# Mutating a minibinder against a Streptomyces SH3 domain-containing protein

The target was an SH3 domain-containing protein from Streptomyces, or possibly one domain of it.

Target sequence: MPTPFVPHGRALTGAAAAGLLLALSASGSALAAPANATYSYTSSVDANSSLRIGPSTTLQRVGITTAKDPVQIDCYYHGTDVNSGGHHTDVWYRMSRVTDPRLGTRYDAWSWGGNVNTPHDPPAGMPECHYE

Starting binder, 86 residues: MSEKEFIKLFKEIIKGSSSNSSDLKEELEEVLKKPPKEQENFMYQNAARFIFSSPKTREEIYGISPENVKRARKLLKFIEKRRKEQ

Folding the sequences together gives this model.
């Protein structure tokens, strides 16, 4: 099963099947499975962390985590520079998946790097988000 | 860009989205009755939502075309420039 379906409506809290876009790089001969390369970094986001629609403190908050939530991160972005809670960074993460006991599973949620458990901001090898 | 041009550009963005944007059209009608600063913020937040979502979310949830994502970027940049100049 490639991806769960993402509920993301205007109410910002839907209960619909979730989905994830996977880029398929077909290579090889007959019967070869398509190469399915999607960057994903497994981490966590702290409890009481804002989840936003983008990498800025001026952008709408769509939730506040109620636990230390497991996340999948697909890219980073340089957004609002924040100095809070002993952390100072302008790095924000787009989380393809955030799972919270009260908020449910969210997709495309953004969190400030100071709330995300990474060894560096950003971790080595993480791609920067590209916006066309 | 004038205020009329902001609203026109935003309407083009939401017109080009799927039926999932019908609530957004109704919300825009209500927002247009409010002060200009609230109208600007409404458009800012929604443009950012389209820009900063993944391609999968733009396609599957918002139904927004790449052309309309470009319009959203134009709108966002113009609002940011206007805010910086004030």
């Amino acid at each position: 099963m490639p991806t769960p379906f993402v509920p993301h409506g205007r109410a910002l809290t839907g209960a619909a099947a979730a989905g994830l876009l996977l880029a398929l790089s077909a290579s090889g001969s007959a019967l070869a499975a398509p190469a399915n390369a999607t960057y994903s970094y497994t981490s966590s986001v702290d409890a009481n962390s804002s989840l936003r629609i983008g990498p800025s403190t001026t952008l709408q908050r769509v939730g506040i985590t109620t636990a230390k939530d497991p996340v999948q991160i697909d890219c980073y972005y340089h957004g609002t520079d924040v100095n809070s809670g002993g952390h100072h960074t302008d790095v924000w993460y787009r989380m393809s998946r955030v799972t919270d006991p009260r908020l449910g599973t969210r997709y495309d949620a953004w969190s400030w790097g100071g709330n995300v458990n990474t060894p560096h901001d950003p971790p080595a090898g993480m791609p920067e988000c590209h916006y066309e | 860009m004038s205020e009329k041009e902001f609203i026109k550009l935003f309407k083009e963005i939401i017109k080009g989205s799927s039926s999932n944007s019908s609530d957004l059209k109704e919300e825009l009608e209500e927002v247009l009755k409010k002060p200009p600063k609230e109208q600007e913020n409404f458009m800012y937040q929604n443009a950012a939502r389209f820009i900063f979502s993944s391609p999968k979310t733009r396609e599957e949830i918002y139904g927004i075309s790449p052309e309309n994502v470009k319009r959203a970027r134009k709108l966002l940049k113009f609002i940011e420039k206007r805010r910086k100049e004030q």

The site combined the target's Ile53–Gln60 loop, strand residues Tyr77, Arg94, Asp108 and Trp110, and residues near the termini, including Tyr131 and Glu132. The binder met it mainly through helix 3 and the following loop. All structures and effects on binding were computed, and none was measured. A script chose the binder mutations, and each step was compared with the working design, the best up to that point.

## Step 1: E27K/K56R

E27K/K56R was expected to leave affinity about the same and was not kept. Neither original residue had a stable target contact. Lys27 in helix 2 made none either, and Arg56 in helix 4 only grazed target Asn36.

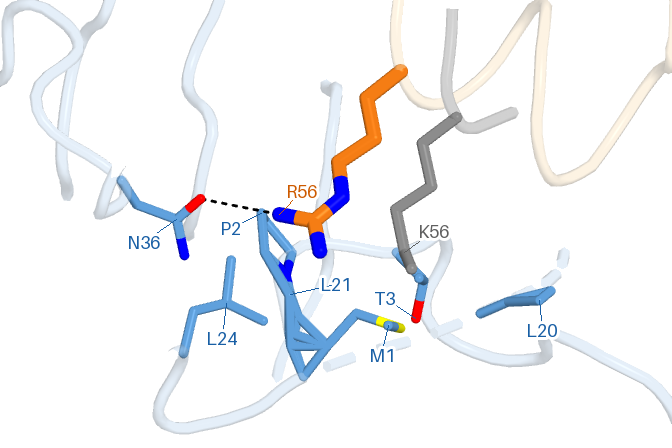
K56R with target residues including Leu24 and Asn36; in close-ups the old side chain is gray, the new one orange and the target blue. In every panel, a dashed line is a polar contact in that particular model; the text goes by what most predictions agree on, which may be fewer bonds.

## Step 2: K56R/I61V

No real change in affinity was expected from K56R/I61V, so the starting design stayed. Binder Arg56 now rested against target Val6, which Val61 also touched, as Ile61 had. Both swaps preserved side-chain character, which may explain the tolerance.

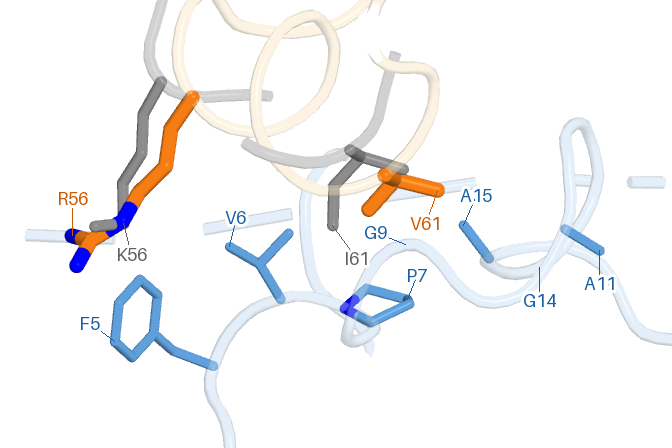
K56R and I61V with target Phe5, Val6 and Pro7.

## Step 3: R49W/T57N

R49W/T57N was expected to reduce affinity sharply and was dropped. In helix 3, Arg49 had hydrogen-bonded to target Gln60 and touched target Leu12 and Ile53. Trp49 kept Ile53 but otherwise lay against target Phe5, Val6 and Pro7. The binder shifted, and its Tyr44 lost a hydrogen bond to target Thr58. Since Asn57 preserved Thr57's bond to target Asp108, the bulky indole seemed the likelier cause.

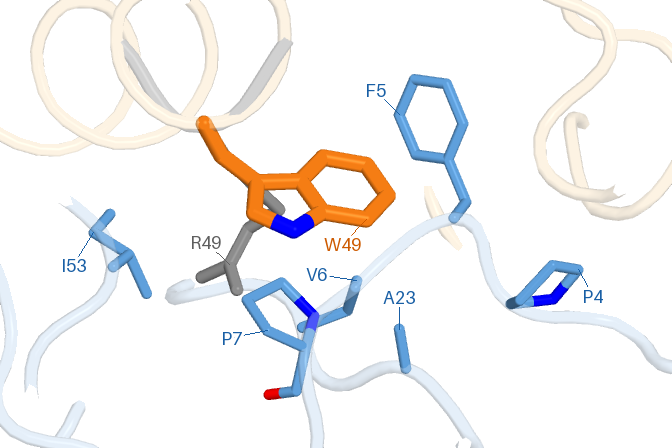
R49W with target Phe5, Val6, Pro7 and Ile53, the old binder overlaid on the new pose.

## Step 4: E27V/S53Q

Lower affinity was expected for E27V/S53Q, which was discarded. Binder position 27 stayed clear of the target. Ser53, in the binder's loop, had brushed target Arg94, Asp108 and Tyr131, whereas Gln53 met Asp108 and hydrogen-bonded to the backbone of target Ile53. These contacts did not explain the decline.

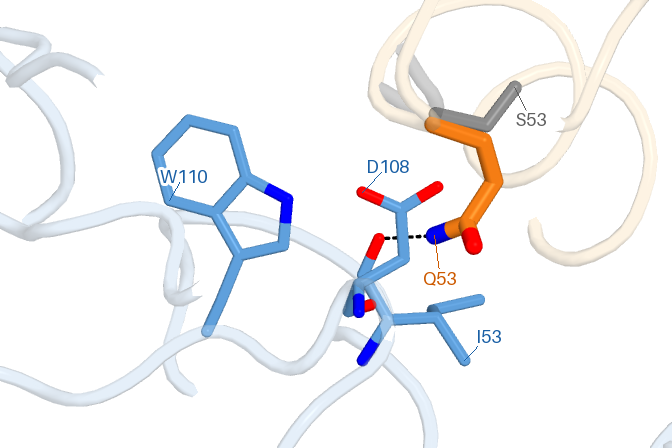
S53Q with target Ile53, Asp108 and Trp110, the old binder overlaid on the new pose.

## Step 5: L24Q/A48V

L24Q/A48V was expected to reduce affinity greatly and was rejected. The variant could not be placed reliably on the target, so its contacts were unknown. Binder Ala48 had sat against target Leu59, while Leu24 in helix 2 had no lasting contact. Crowding by valine or a disturbed binder fold were both possible.

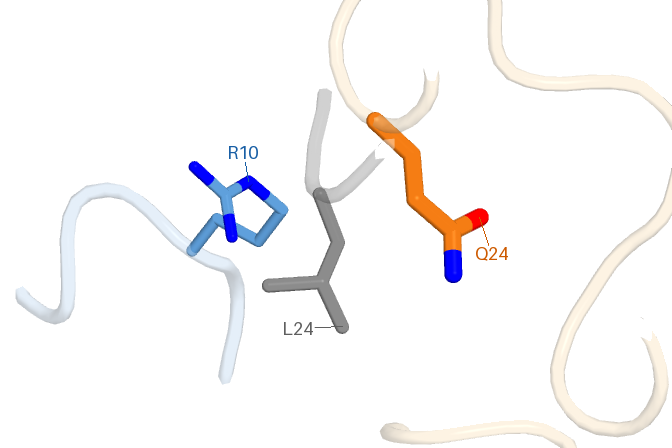
L24Q with target Arg10, the variant overlaid on the earlier design's pose.

## Step 6: E27D/Q45N

With E27D/Q45N, affinity was expected to fall, and the pair was set aside. Binder Gln45 in helix 3 had lain against target Leu59 and Gln60, hydrogen-bonding to the backbone of Thr58 and Gln60. Asn45 kept the Gln60 bond and touched target Ile53, but lost Thr58 and Leu59, probably because it is shorter. Asp27 remained away from the target.

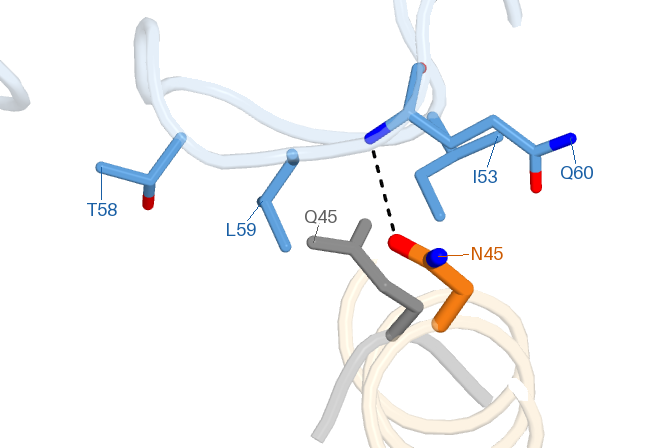
Q45N with target Ile53, Thr58, Leu59 and Gln60.

## Step 7: L24Y/A48V

A large loss of affinity was expected from L24Y/A48V, and it was not adopted. Binder Tyr24 made no stable contact. Val48 added target Ile53 to alanine's Leu59 contact, but binder Tyr44 and Gln45 both lost their bonds to target Thr58. The branched side chain may have wedged the helix away from the loop, although A48V was never tested without a Leu24 mutation.

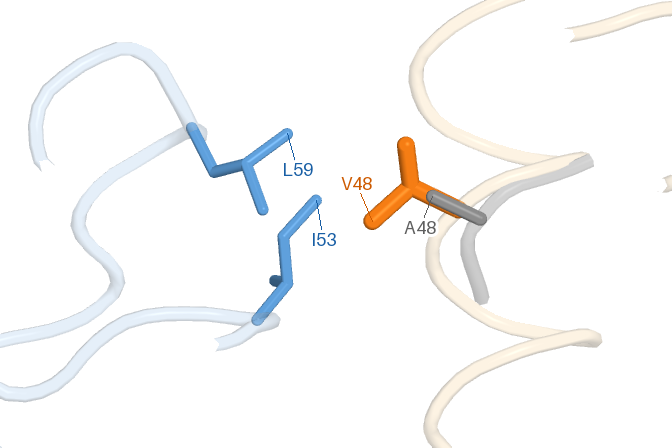
A48V with target Ile53 and Leu59.

## Step 8: I51V/I61V

I51V/I61V was expected to enhance affinity and became the working design. In helix 3, Val51 kept isoleucine's contact with target Tyr131, while Val61 left target Val6 and only skimmed Gly14. The binder settled differently, perhaps helped by the smaller side chains. I61V had been part of a neutral pair in step 2, which hinted at I51V without isolating it.

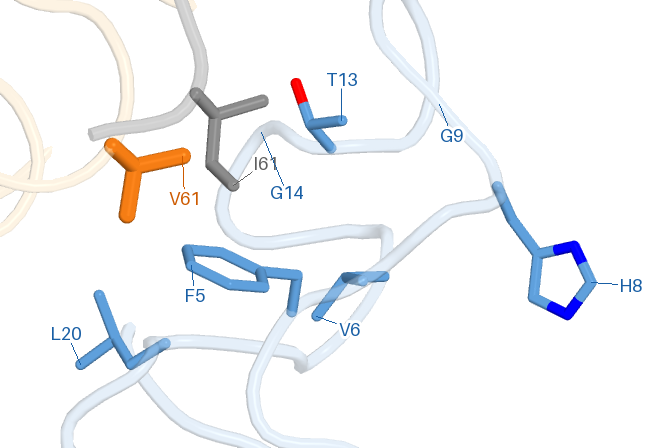
I61V with target residues including Val6 and Gly14.

## Step 9: L24Q/S54Y

Against the new working design, L24Q/S54Y was expected to reduce affinity and was dropped. Binder Tyr54 kept serine's backbone bond to target Asp108, reached Arg94, and added bonds to Asp74 and the Ser96 backbone. Gln24 traded a faint contact with target Arg10 for Phe5 and Leu22. However, binder Thr57 lost its bond to target Asp108, so the added contacts may have come at the cost of a better fit.

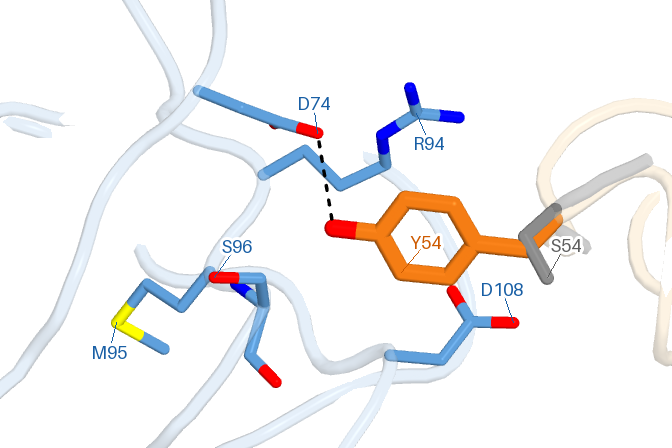
S54Y with target Asp74, Arg94, Ser96 and Asp108, the old binder overlaid on the new pose.

## Step 10: L24E/R49F

Affinity was expected to drop steeply with L24E/R49F, which was rejected. Binder Phe49 touched target Ile53 and Leu22 but could not form arginine's bond to Gln60, and Glu24 lost the slight contact with target Arg10. As in step 3, an aromatic ring seemed a poor substitute for arginine, though burying a charge at position 24 was another possible cause.

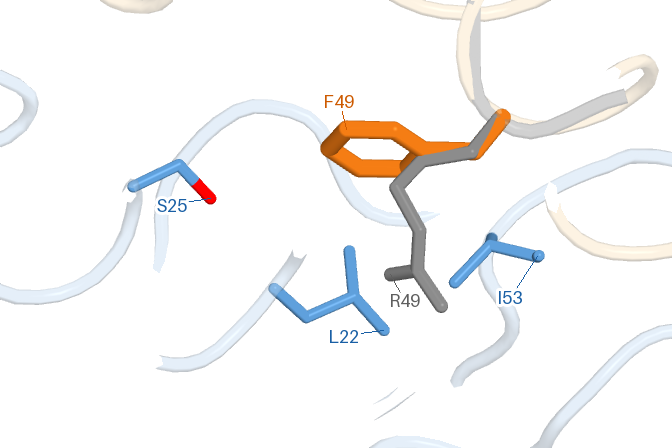
R49F with target Leu22, Ser25 and Ile53, the old binder overlaid on the new pose.

## Step 11: R49K/F52Y

R49K/F52Y was expected to leave affinity essentially unchanged and was not carried forward. Binder Lys49 only grazed target Ile53 and Gln60, suggesting that a flexible, positive side chain mattered more than the hydrogen bond. In helix 3, Tyr52 kept phenylalanine's contacts with target Gly54, Pro55, Leu59, Tyr77 and Trp110, including the backbone bond to Trp110, but lost Tyr131. The two effects could also have cancelled.

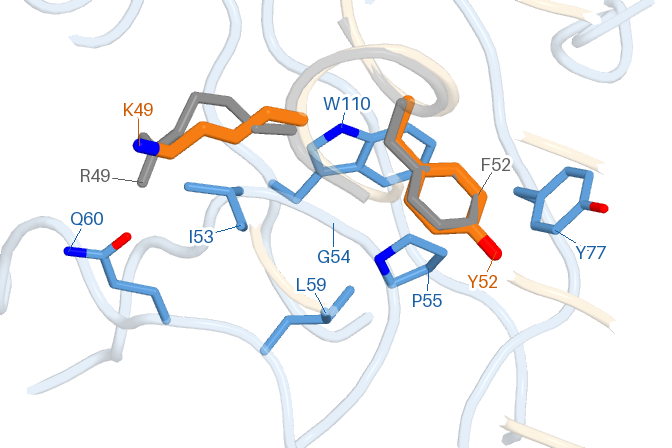
R49K and F52Y with target Ile53, Pro55, Leu59, Gln60, Tyr77 and Trp110.

## Step 12: E27F/Q45L

For E27F/Q45L, a major reduction in affinity was expected, and the working design stood. Lacking an amide, binder Leu45 touched target Leu59 but formed none of glutamine's bonds to the loop backbone. Binder Tyr44 also came away from target Thr58. Phe27 gave up the contact with target Arg10 that Glu27 made in this working design.

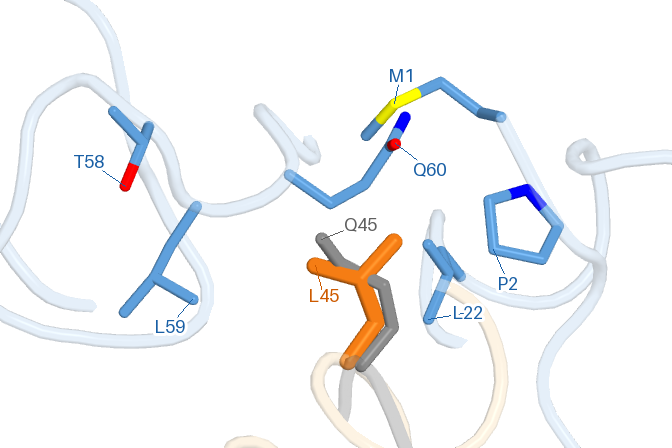
Q45L with target Thr58, Leu59 and Gln60, the old binder overlaid on the new pose.

## Step 13: Y44Q/V61N

Y44Q/V61N was expected to reduce affinity and was discarded. The binder's Tyr44 had covered target Thr58 and Leu59 and hydrogen-bonded to Thr58, which Gln44 merely brushed. Asn61 lost only a marginal contact with target Gly14, so the missing phenol ring was the more plausible cause.

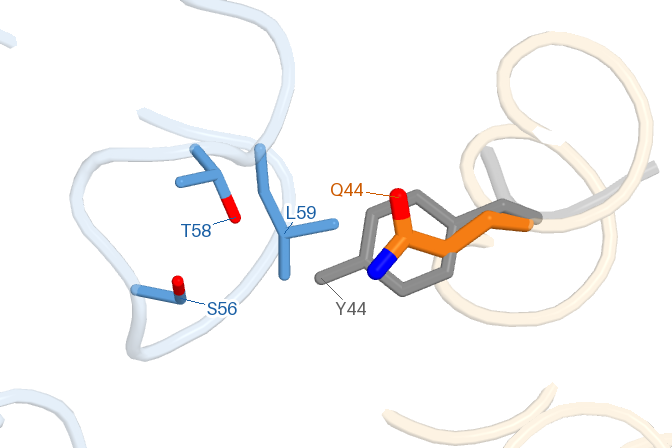
Y44Q with target Ser56, Thr58 and Leu59.

## Step 14: V69A/R73K

Little change in affinity was expected from V69A/R73K, and it was not retained. In helix 5, Arg73 had touched target Tyr131 and Glu132 and bonded to the Tyr131 backbone. Lys73 bonded to the Glu132 backbone instead, and Ala69 gained a light contact with that residue. Either positive side chain appeared to suit the target's acidic C-terminus.

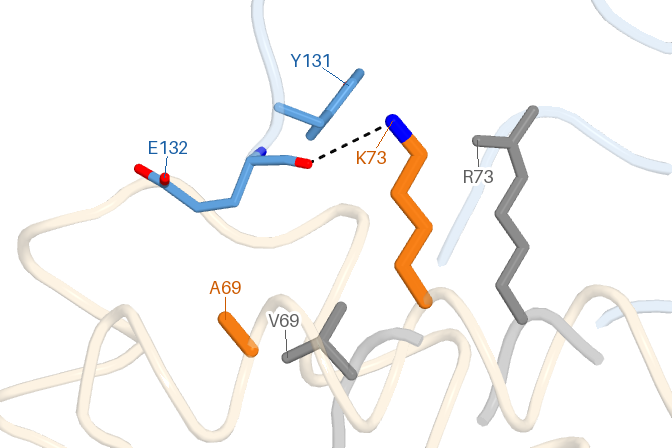
V69A and R73K with target Tyr131 and Glu132.

## Step 15: Q45E/K56L

Q45E/K56L was expected to reduce affinity substantially and was dropped. Binder Glu45 only skimmed target Ile53 and Gln60. A carboxylate cannot donate hydrogen bonds, which probably explained the lost bonds to the loop backbone. Binder Tyr44 loosened from target Thr58, and Leu56 lost lysine's contact with target Leu22. A new backbone bond from binder Ser53 to target Arg94 did not compensate.

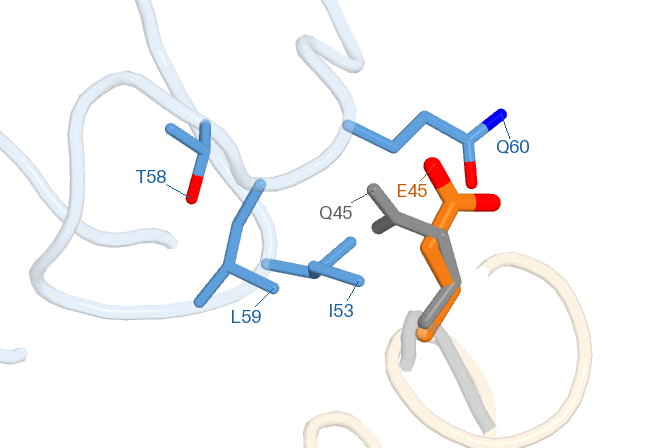
Q45E with target Ile53, Thr58, Leu59 and Gln60.

## Step 16: Q45E/Y62R

Much lower affinity was expected for Q45E/Y62R, which was rejected. Binder position 62 in helix 4 had no stable target contact before or after. Glu45 again lost the bonds to the target backbone, and binder Tyr44 again loosened from target Thr58. The same pattern with a different partner strengthened the case against glutamate here.

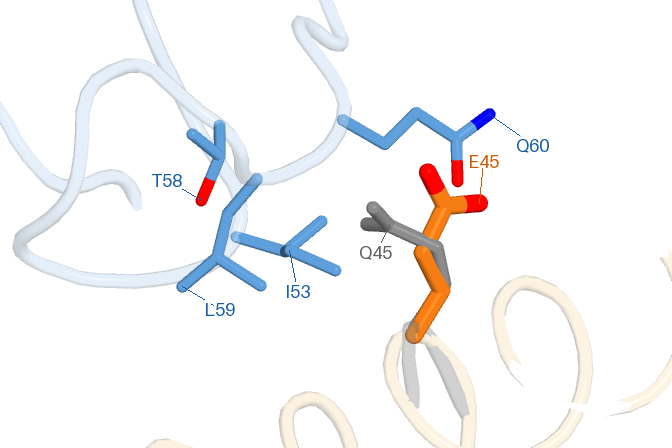
Q45E with target Ile53, Thr58, Leu59 and Gln60.

## Step 17: Q45M/R49D

With Q45M/R49D, affinity was expected to fall heavily, and neither mutation was kept. Binder Met45 lay against target Phe5, Leu59 and Gln60 without hydrogen bonds. The short, negative Asp49 exchanged target Ile53 and Gln60 for Phe5, and binder Tyr44 lost target Thr58. Either mutation could have unseated the helix.

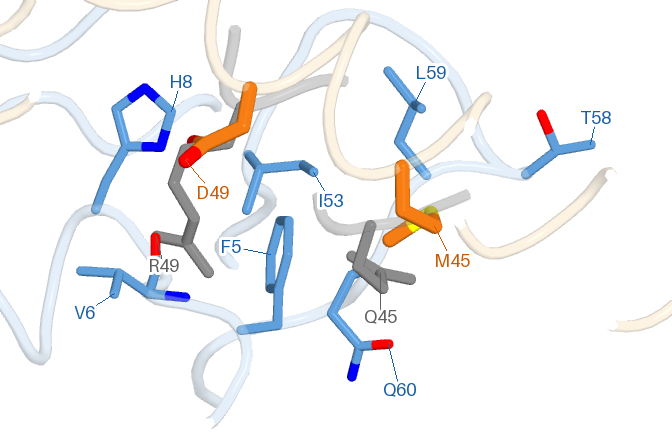
Q45M and R49D with target Phe5, Ile53, Thr58, Leu59 and Gln60.

## Step 18: N20Y/F52Y

N20Y/F52Y was expected to enhance affinity and became the working design. In helix 2, Tyr20 lost asparagine's contact with target Arg10 and gained no other. Binder Tyr52 kept target Gly54, Pro55, Leu59, Trp110 and Tyr131, along with the backbone bond to Trp110, but left Tyr77. The binder shifted, yet the contacts did not explain the gain, and neither mutation was tested alone.

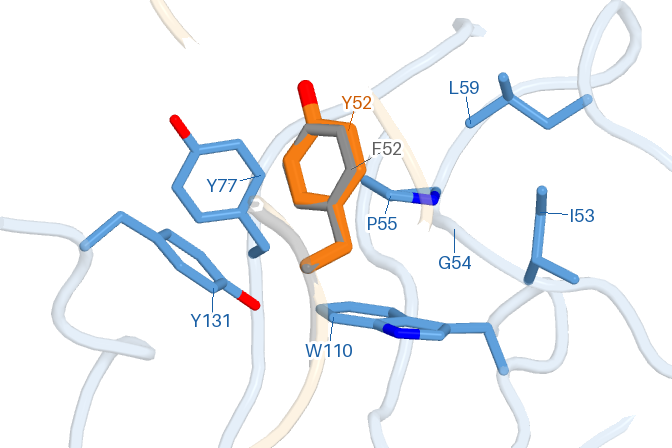
F52Y with target Gly54, Pro55, Leu59, Tyr77, Trp110 and Tyr131.

## The resulting design

The best design overall carried N20Y/I51V/F52Y/I61V. Its interface was modelled with confidence, and it was expected to have higher affinity than the starting binder.

Final sequence: MSEKEFIKLFKEIIKGSSSYSSDLKEELEEVLKKPPKEQENFMYQNAARFVYSSPKTREEVYGISPENVKRARKLLKFIEKRRKEQ

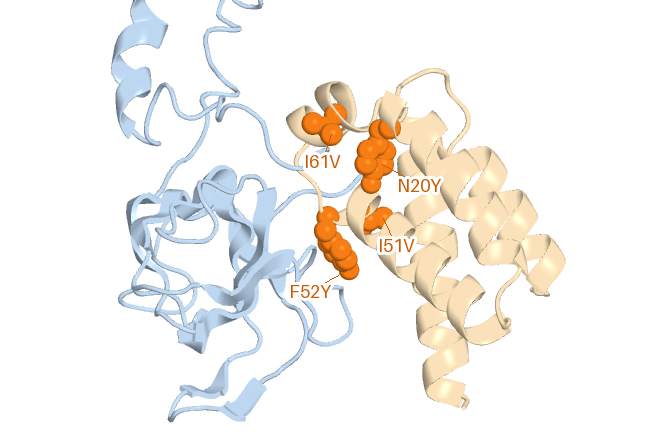
The whole final complex, with the target pale blue, the binder pale orange and side chains that differ from the start as orange spheres.

## What this target wants from a binder

The predictions favored a binder whose helix 3 fitted closely against the target's Ile53–Gln60 loop. On the binder, that meant tyrosine at 44 against target Thr58, glutamine at 45 to bond to the loop backbone, and a small alanine at 48 against target Leu59. Position 49 suited arginine, with lysine apparently tolerated. An aromatic ring at 52, tyrosine in the best design, sat among target Pro55, Leu59, Trp110 and Tyr131.

Beyond that helix, the favored designs kept the small, polar Ser54 and Thr57 bonded to target Asp108, and a positive residue at 73 near the target's C-terminus. Valines at binder positions 51 and 61 were favored as a pair.

The predictions argued against shorter, acidic or nonpolar replacements at binder position 45, aromatic or acidic residues at 49, and removing the ring at 44. Variants that enlarged 48, 53 or 54, or replaced Leu24, also fared worse, though mutations always came in pairs and individual blame remained uncertain. Extra contacts did not raise predicted affinity when they came with the loss of existing bonds to target Thr58 or Asp108.